# Side-chain replacements in a nanobody against a CZB domain

The starting design is a nanobody with no settled place on its target, a CZB domain-containing protein from Campylobacterales. All structures and binding changes described here are computed predictions, not measurements.

Target sequence: MSLAKLDHIIWKVNTYLSVIEGKEVFNFVDYHNCRLGKWYYEGDGKRGFSKVLSYKDLETPHSDVHNATKLIFDVLKSSPEDIKEIEKHLIAMEESSKKVFEVLDKILQEKDETLN

Starting nanobody: DVQLVESGGGLVQPGGSLRLSCAYSGSIFPPDIVDWYRQAPGKERELVAGISRPFLVYADSTNYADSVKGRFTISRDSAKNTVYLQMNSLKPEDTAVYYCNALIFTGIQGYNYWGQGTQVTVSS

Predicted structure:
């Protein structure tokens, strides 16, 4: 389990805990400023992986995971009884998270192939 | 209160060597990335070398500017909370103020911290 995948699992767990508690249990961080975002835009991802074919495919599903959590936090503040809206955003979060994991796997596989 | 302290700068002859140290304190978490930058008078700050701890792959990774490859080596001593820049075969064009920058996550968000800089002067 890479740290990249572990960080995303922890993010999801904290989002679910926020729903259970009816309030944010962690401070929201936009997708540029989390660890994966820093890796992607400023760190070793940009420096060492930017020519990998699937690298560019990470940005959208990654931002969608964060946006889903932000929308959940907005609902928890304004309309916490709206369980259907919360559920909608949780589904979106899980779908985007699955894409993130799939793209991270492709990036790693393609990096290994380009190194030969 | 995270603090970065650079040391090891000084005056050295062309062809000489110096080892810069970047010691960090004020956080129980190690930096994800430590970069050395340099800035010569009248020039923009430039990345010299960087070291990243494992994230997607399972090993530290290092990177170097083309101008210093083969002459400079970045390394980490985690027990001493210190990152080193070994500078060999120094040239007058290496003269600059050298800064370390550390990306440290104390939670989900990371912050970049800068040291005050250490002067390196290469001249006869």
């Amino acid at each position: 389990m890479s740290l990249a995948k572990l960080d995303h699992i922890i993010w999801k767990v904290n989002t679910y805990l926020s729903v259970i508690e009816g309030k944010e249990v962690f401070n929201f961080v936009d997708y540029h400023n989390c660890r994966l975002g820093k890796w992607y835009y400023e760190g070793d991802g940009k420096r060492g992986f930017s020519k990998v074919l699937s690298y560019k495919d990470l940005e959208t599903p990654h931002s969608d995971v964060h946006n889903a959590t932000k929308l959940i936090f907005d609902v928890l503040k304004s309309s916490p009884e709206d369980i259907k809206e919360i559920e909608k955003h949780l589904i979106a979060m899980e779908e985007s998270s699955k894409k993130v994991f799939e793209v991270l796997d492709k990036i790693l596989q393609e990096k290994d192939e380009t190194l030969n | 209160d995270v603090q970065l302290v650079e040391s090891g700068g000084g005056l050295v002859q062309p062809g000489g060597s110096l080892r810069l140290s970047c010691a960090y304190s004020g956080s129980i978490f190690p930096p994800d990335i430590v970069d050395w930058y340099r800035q010569a008078p009248g020039k923009e700050r430039e990345l010299v070398a960087g070291i990243s701890r494992p994230f997607l792959v399972y090993a530290d990774s290092t990177n170097y500017a083309d101008s210093v490859k083969g002459r400079f080596t970045i390394s980490r001593d985690s027990a001493k909370n210190t990152v080193y820049l070994q500078m060999n075969s120094l040239k007058p064009e290496d003269t600059a103020v050298y800064y370390c920058n550390a990306l440290i996550f104390t939670g989900i968000q990371g912050y970049n911290y800068w040291g005050q800089g250490t002067q390196v002067t290469v001249s006869s």

Residues are numbered sequentially along each chain, not by an antibody scheme. Every replacement is in the nanobody, whose binding loops are CDR1, CDR2 and CDR3. Each mutant is made from the running best and compared with it.

## Mutant 1

Problem: Do p.Phe55His in CDR2 and p.Ile108Ser in CDR3 compromise predicted binding relative to the starting design?

Solution: Yes, they do. Both make a hydrophobic position more polar, but neither design has a reliable pose, so contacts cannot explain the loss.

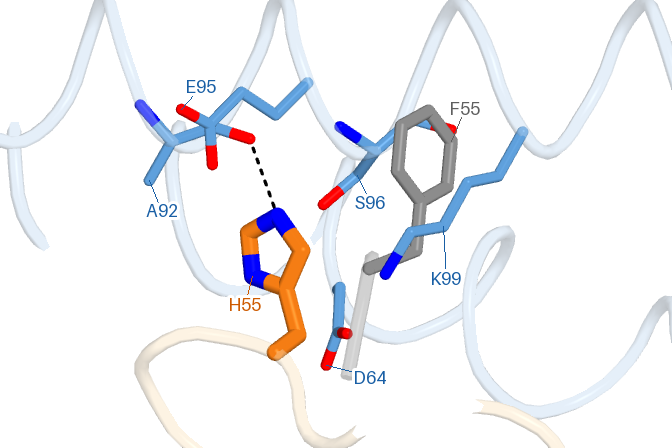
The replacement p.Phe55His near target Asp64, Glu95 and Lys99, with the old binder laid onto the new pose (old side chain gray, new orange, target residues blue). Throughout, dashed lines are the polar contacts of just the one model drawn; some don't hold up in repeat predictions, and the text doesn't count them.

## Mutant 2

Problem: What's the binding verdict on p.Asp32Ile in CDR1?

Solution: Unfavorable: weaker predicted binding. A negative charge gives way to a branched hydrocarbon, and the nanobody's placement remains too uncertain to say why that hurts.

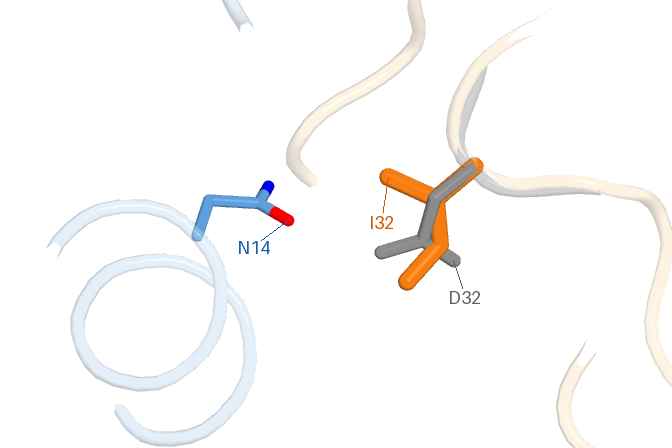
The replacement p.Asp32Ile near target Asn14, with the old binder laid onto the new pose.

## Mutant 3

Problem: Is the CDR3 variant p.Leu103Phe worth pursuing for binding?

Solution: No, it is predicted to bind worse. The larger, aromatic side chain brings no dependable pose, leaving no contacts to interpret.

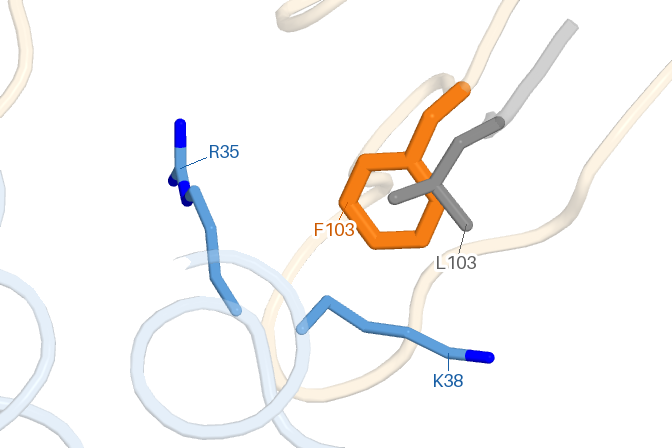
The replacement p.Leu103Phe near target Arg35 and Lys38.

## Mutant 4

Problem: Do p.Pro54Lys in CDR2 and p.Ile108Thr in CDR3 compromise binding relative to the running best?

Solution: Yes, predicted binding weakens. One swaps rigid proline for a flexible, charged residue, and the other adds a hydroxyl. Placement is still unresolved, and the starting design stays.

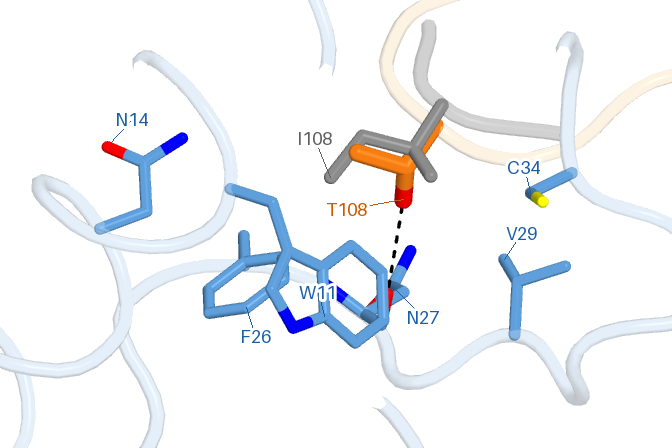
The replacement p.Ile108Thr near target Trp11, Phe26 and Val29.

## Mutant 5

Problem: What's the binding verdict on p.Thr106Val with p.Ile108Phe, both in CDR3?

Solution: Favorable: much stronger predicted binding, and a well-defined pose emerges. Binder Phe108 rests against the target's helical Ile10, Trp11 and Asn14 and its loop residues Phe26 and Val29. A flat, nonpolar ring suits this largely hydrophobic patch. Binder Val106 makes no lasting contact, so the ring is the likelier cause, although this pair alone cannot show that. Both replacements are carried forward.

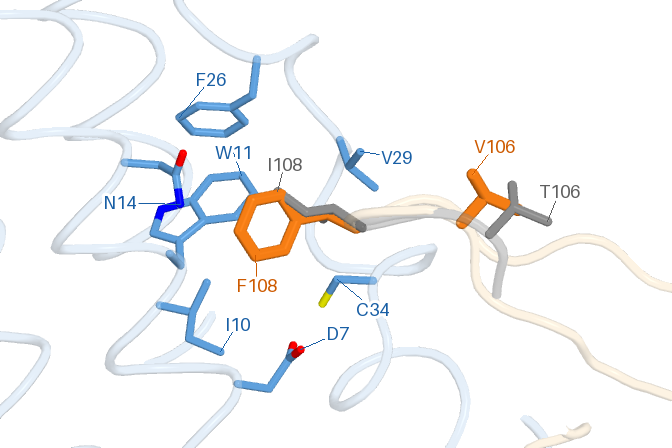
The replacements p.Ile108Phe and p.Thr106Val, with target Ile10, Trp11, Asn14, Phe26 and Val29.

## Mutant 6

Problem: Is the variant with p.Leu56Ala in CDR2 and p.Phe108Met in CDR3 worth pursuing?

Solution: No, it is predicted to bind far worse, and the pose dissolves. Binder Leu56 lies against target Trp39 and Phe49, which alanine is probably too short to cover, while methionine lacks the ring that sat beside target Trp11. Either change could be responsible.

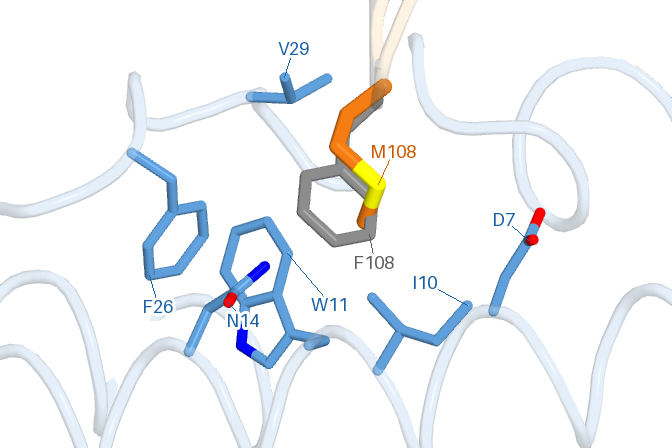
The replacement p.Phe108Met near target Ile10, Trp11 and Phe26.

## Mutant 7

Problem: Do p.Leu56Phe and p.Phe108Tyr compromise binding relative to the running best?

Solution: Yes, severely, according to the prediction, and no reliable pose remains. A ring at binder position 56 may crowd target Trp39 and Phe49, or tyrosine's hydroxyl may sit poorly in the hydrophobic patch around target Trp11. The two effects cannot be separated.

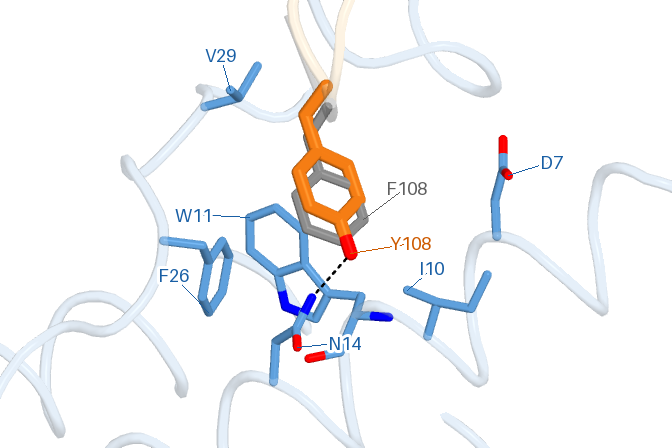
The replacement p.Phe108Tyr near target Trp11, Phe26 and Val29.

## Mutant 8

Problem: What's the binding verdict on p.Ile33Thr in CDR1 with p.Tyr58Asp in CDR2?

Solution: Favorable: stronger predicted binding. Binder Ile33 only grazes target Gly43, and Thr33 has no persistent contact, nor does either residue at position 58. Elsewhere, a backbone hydrogen bond appears between binder Gly110 and target Asn33. The benefit may be indirect and cannot be assigned to either replacement. Both are kept.

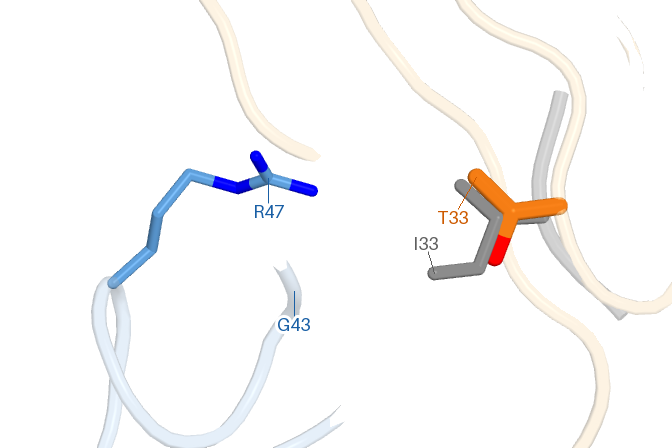
The replacement p.Ile33Thr near target Gly43 and Arg47.

## Mutant 9

Problem: Is the CDR3 variant with p.Gly107Tyr and p.Phe108Leu worth pursuing?

Solution: No, predicted binding is far weaker. Binder Leu108 keeps target Trp11 and Phe26 but loses Ile10 and Val29. Binder Gly107 brushes target Arg35, whereas Tyr107 finds no steady partner. Thinner packing is a plausible cause, though losing glycine's flexibility could also matter.

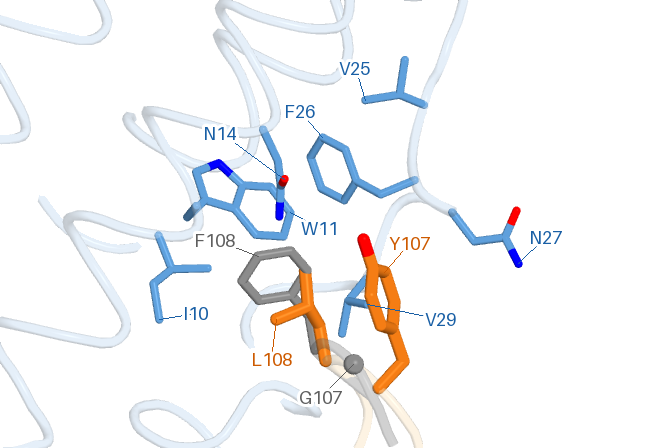
The replacements p.Phe108Leu and p.Gly107Tyr, with target Ile10, Trp11, Phe26 and Val29.

## Mutant 10

Problem: Does p.Arg53Trp in CDR2 compromise binding relative to the running best?

Solution: No, it's a predicted improvement. Binder Arg53 touches target Leu3 but also brings its positive charge close to target Arg35. Neutral Trp53 holds no steady contact, so relief of repulsion is the likely benefit.

The gain comes despite losses elsewhere: binder Leu47 leaves target Arg47, binder Gln109 leaves target Val29, and binder Gly110 drops its hydrogen bond to target Asn33. This mutant becomes the running best.

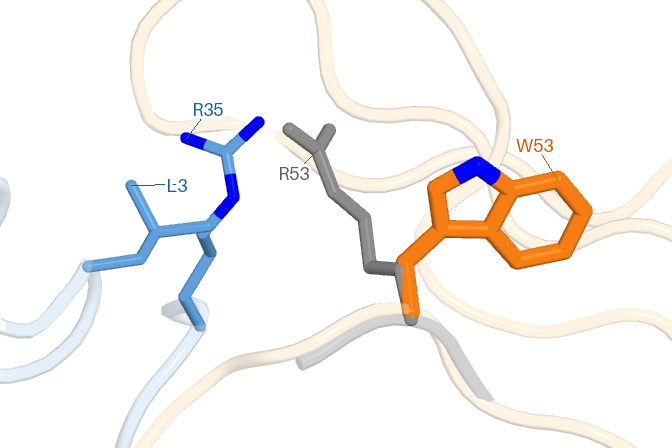
The replacement p.Arg53Trp near target Leu3 and Arg35.

## Mutant 11

Problem: What's the binding verdict on p.Phe29Tyr in CDR1?

Solution: Indifferent: no real change in predicted binding. Neither ring engages the target consistently, so the added hydroxyl probably has little to do. A hydrogen bond from binder framework residue Asn63 to target Arg47 disappears without evident cost. The replacement is not kept.

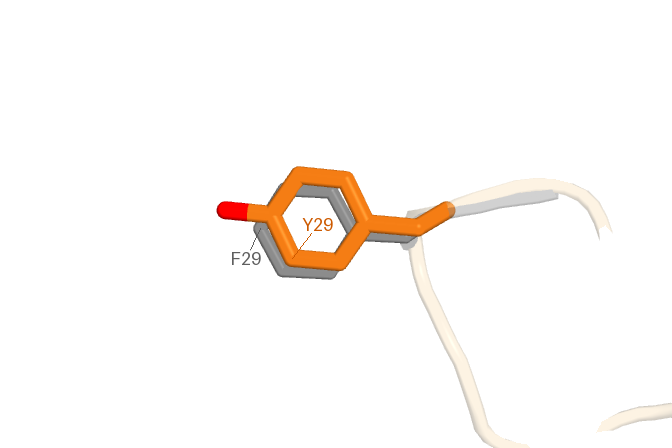
The replacement p.Phe29Tyr, with no target residue close enough to be drawn.

## Mutant 12

Problem: Is the variant with p.Asp32Tyr in CDR1 and p.Phe55Trp in CDR2 worth pursuing?

Solution: No, it is expected to bind worse. Binder Tyr32 still leans on target Arg35 but cannot make the aspartate's salt bridge. Binder Trp55 retains phenylalanine's contacts with target Leu3, Ala4, Arg35, Leu36 and Trp39, and adds packing and a hydrogen bond with Asp7.

Binder Leu56 trades target Phe49 for Leu108, and binder Asn63 loses its hydrogen bond to target Arg47. The lost charge pair may outweigh the additions, or the larger ring may displace CDR2.

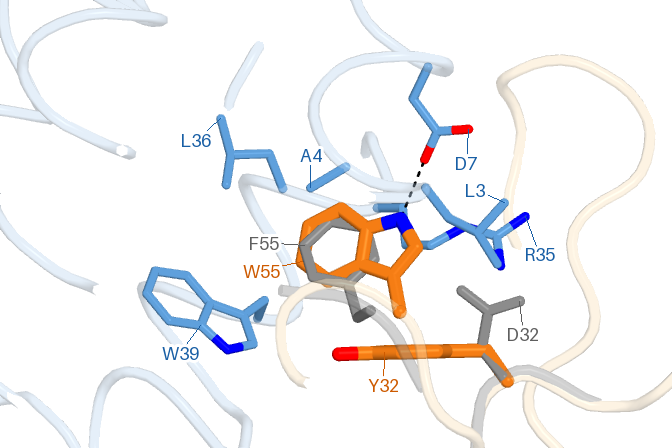
The replacements p.Phe55Trp and p.Asp32Tyr, with target Leu3, Asp7, Arg35 and Trp39.

## Mutant 13

Problem: Do p.Pro54Ser in CDR2 and p.Leu103Tyr in CDR3 compromise binding relative to the running best?

Solution: Yes, predicted binding falls sharply and the pose becomes uncertain. Binder Pro54 scarcely meets target Leu3 but may hold its loop in shape. Binder Leu103 lies against target Lys38, where a ring may be too bulky. The earlier losses with Lys54 and Phe103 fit these ideas without proving them.

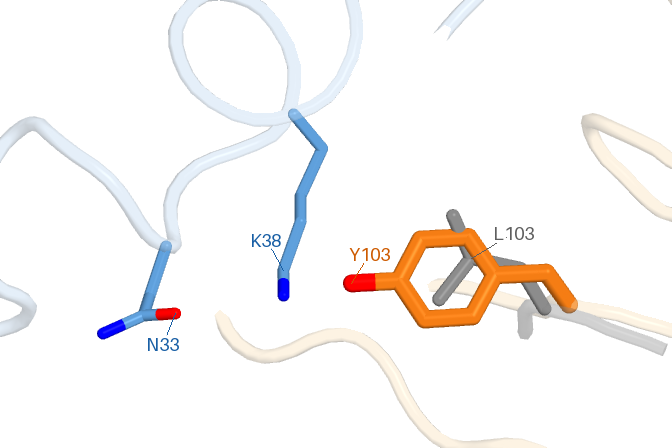
The replacement p.Leu103Tyr near target Asn33 and Lys38.

## Mutant 14

Problem: What's the binding verdict on p.Phe108Ile, which restores the starting residue?

Solution: Unfavorable: much weaker predicted binding. Binder Ile108 still touches target Phe26 and Val29 in the loop but loses Ile10, Trp11 and Asn14 on the helix. This lone replacement isolates the value of Phe108. Hydrophobicity appears insufficient without the ring's reach and shape.

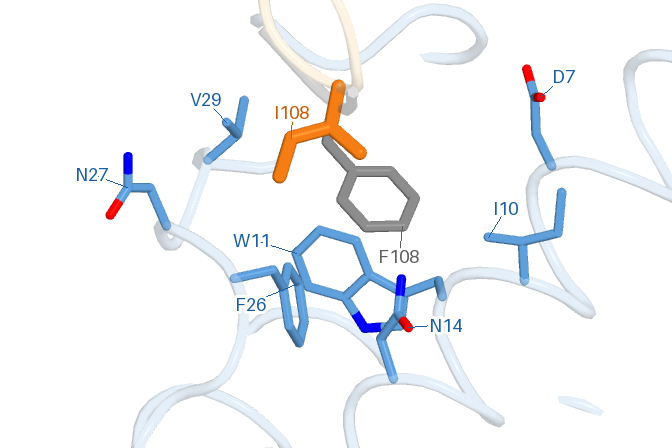
The replacement p.Phe108Ile near target Ile10, Trp11, Asn14, Phe26 and Val29.

## Mutant 15

Problem: Is the CDR2 variant p.Phe55Met worth pursuing for binding?

Solution: No, it is predicted to bind far worse. Binder Met55 packs against the same target residues as Phe55 and keeps the backbone hydrogen bond to Leu3, but loses the one to Ala4. Binder Asn63 also loses its bond to target Arg47, though that cost little in mutant 11. A rigid ring may fill this site and steady the backbone better than a flexible chain.

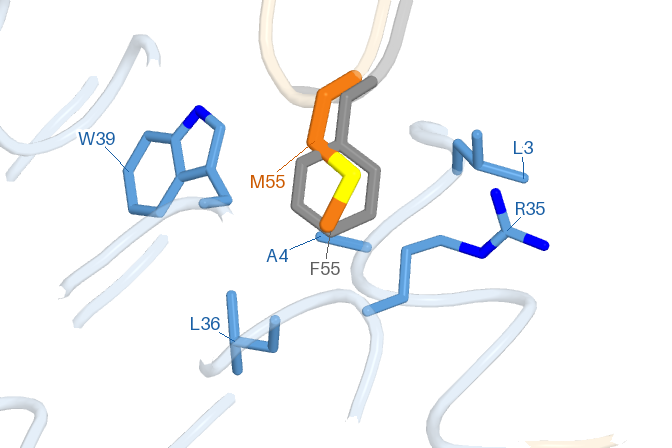
The replacement p.Phe55Met among target Leu3, Ala4, Arg35, Leu36 and Trp39.

## Mutant 16

Problem: Do p.Ser52Lys in CDR2 and p.Phe105Tyr in CDR3 compromise binding relative to the running best?

Solution: Yes, the predicted loss is large, and the nanobody no longer settles. Binder Ser52 hydrogen-bonds to target Asp44, and lysine, despite its complementary charge, may be too long there. Binder Phe105 nestles against target Cys34, Arg35 and Lys38, where an extra hydroxyl may not fit. Neither replacement is isolated.

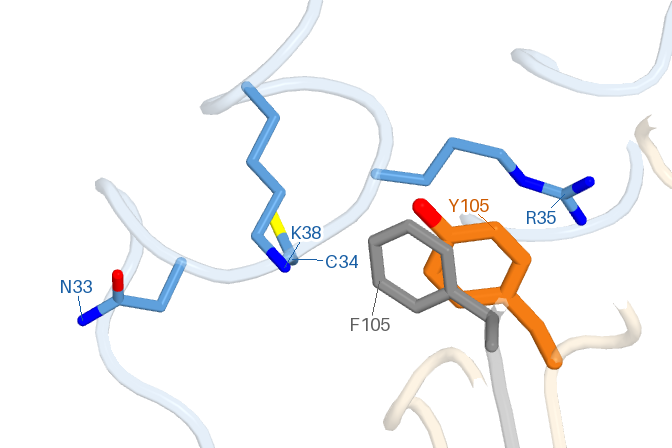
The replacement p.Phe105Tyr near target Cys34, Arg35 and Lys38.

## Mutant 17

Problem: What's the binding verdict on p.Phe105Tyr with p.Phe108Val?

Solution: Unfavorable: far weaker predicted binding, with no trustworthy pose. Valine is smaller than the isoleucine that already fell short of target Trp11. That could account for the loss, so the effect of binder Tyr105 remains unclear.

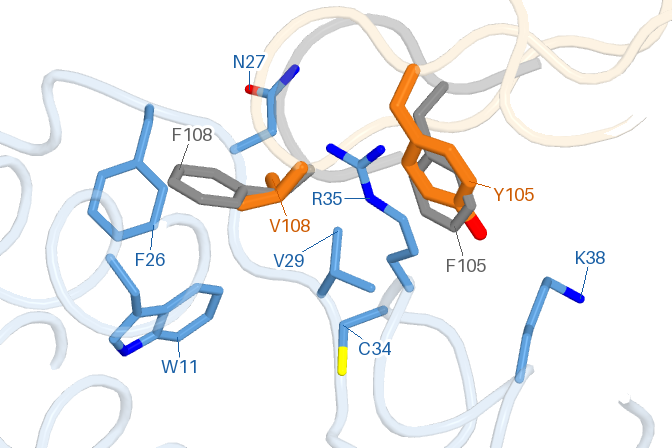
The replacements p.Phe108Val and p.Phe105Tyr, with target Trp11, Phe26, Cys34 and Lys38.

## Mutant 18

Problem: Is the variant with p.Phe55Ser and p.Phe108Leu worth pursuing?

Solution: No, computed binding is far worse. Binder Ser55 merely skims target Leu3, giving up the ring's packing and the backbone hydrogen bonds. Binder Leu108 touches target Asp7, Ile10, Trp11 and Phe26 but misses Asn14 and Val29. Packing also lapses between binder Asp32 and target Arg35, and between binder Leu56 and target Phe49.

Binder Asp35 gains a salt bridge to target Arg47, and binder Leu47 and Gln109 regain their earlier contacts. These apparently cannot make up for the missing rings.

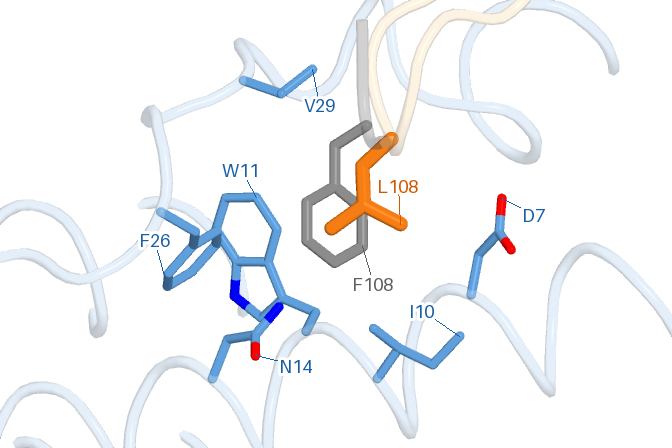
The replacement p.Phe108Leu near target Asp7, Ile10, Trp11 and Phe26.

## Mutant 19

Problem: Do p.Leu103Glu and p.Phe108Ile compromise binding relative to the running best?

Solution: Yes, greatly, in the prediction. Binder Glu103 replaces leucine's packing against target Lys38 with a salt bridge, while binder Phe105 loses touch with that lysine. Binder Ile108 again reaches only target Phe26 and Val29. Since p.Phe108Ile alone is very costly, the salt bridge offers no rescue, but its own worth is unknown.

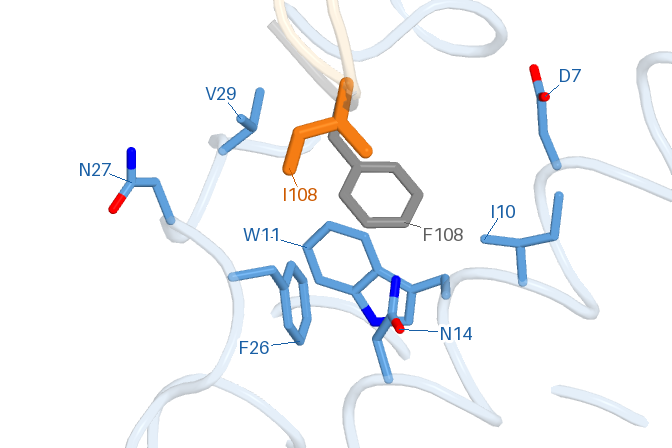
The replacement p.Phe108Ile near target Trp11, Phe26 and Val29.

## The overall best

Mutant 10 is the best design, carrying p.Ile33Thr, p.Arg53Trp, p.Tyr58Asp, p.Thr106Val and p.Ile108Phe. It is predicted to bind far better than the start, with a well-defined interface.

Final nanobody: DVQLVESGGGLVQPGGSLRLSCAYSGSIFPPDTVDWYRQAPGKERELVAGISWPFLVDADSTNYADSVKGRFTISRDSAKNTVYLQMNSLKPEDTAVYYCNALIFVGFQGYNYWGQGTQVTVSS

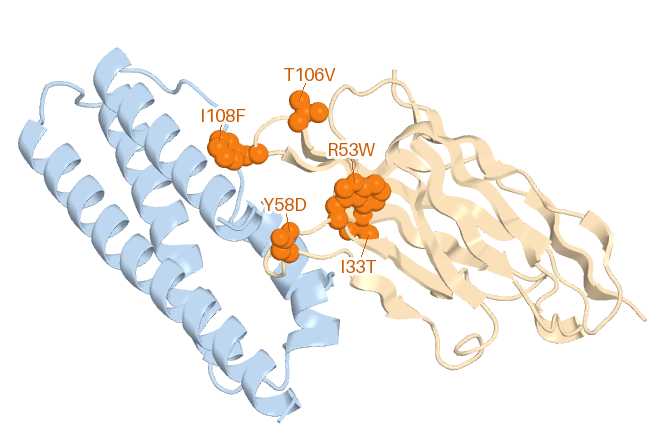
The final complex, with the target pale blue, the binder pale orange and side chains that differ from the start as orange spheres.

## What this target wants from a binder

The predictions favor phenylalanine at two binder positions. Phe108 spans the target's Ile10, Trp11, Asn14, Phe26 and Val29. Phe55 sits among target Leu3, Ala4, Arg35, Leu36 and Trp39, with its backbone hydrogen-bonded to Leu3 and Ala4.

Hydrophobic support comes from binder Leu56 on target Trp39 and Phe49, Val57 on Phe49, Leu103 on Lys38, and Phe105 on Cys34, Arg35 and Lys38. Among polar contacts, binder Asp32 pairs with target Arg35, binder Ser52 and Ser61 hydrogen-bond to target Asp44, and binder Asn63 makes a seemingly dispensable bond to target Arg47. The case for these supporting residues is less direct, since most were changed only in pairs or not at all.

The predictions disfavor a positive charge at binder position 53, close to target Arg35, and nonaromatic side chains at positions 55 and 108. They favor preserving the fit of both rings over adding a hydrogen bond or salt bridge at its expense.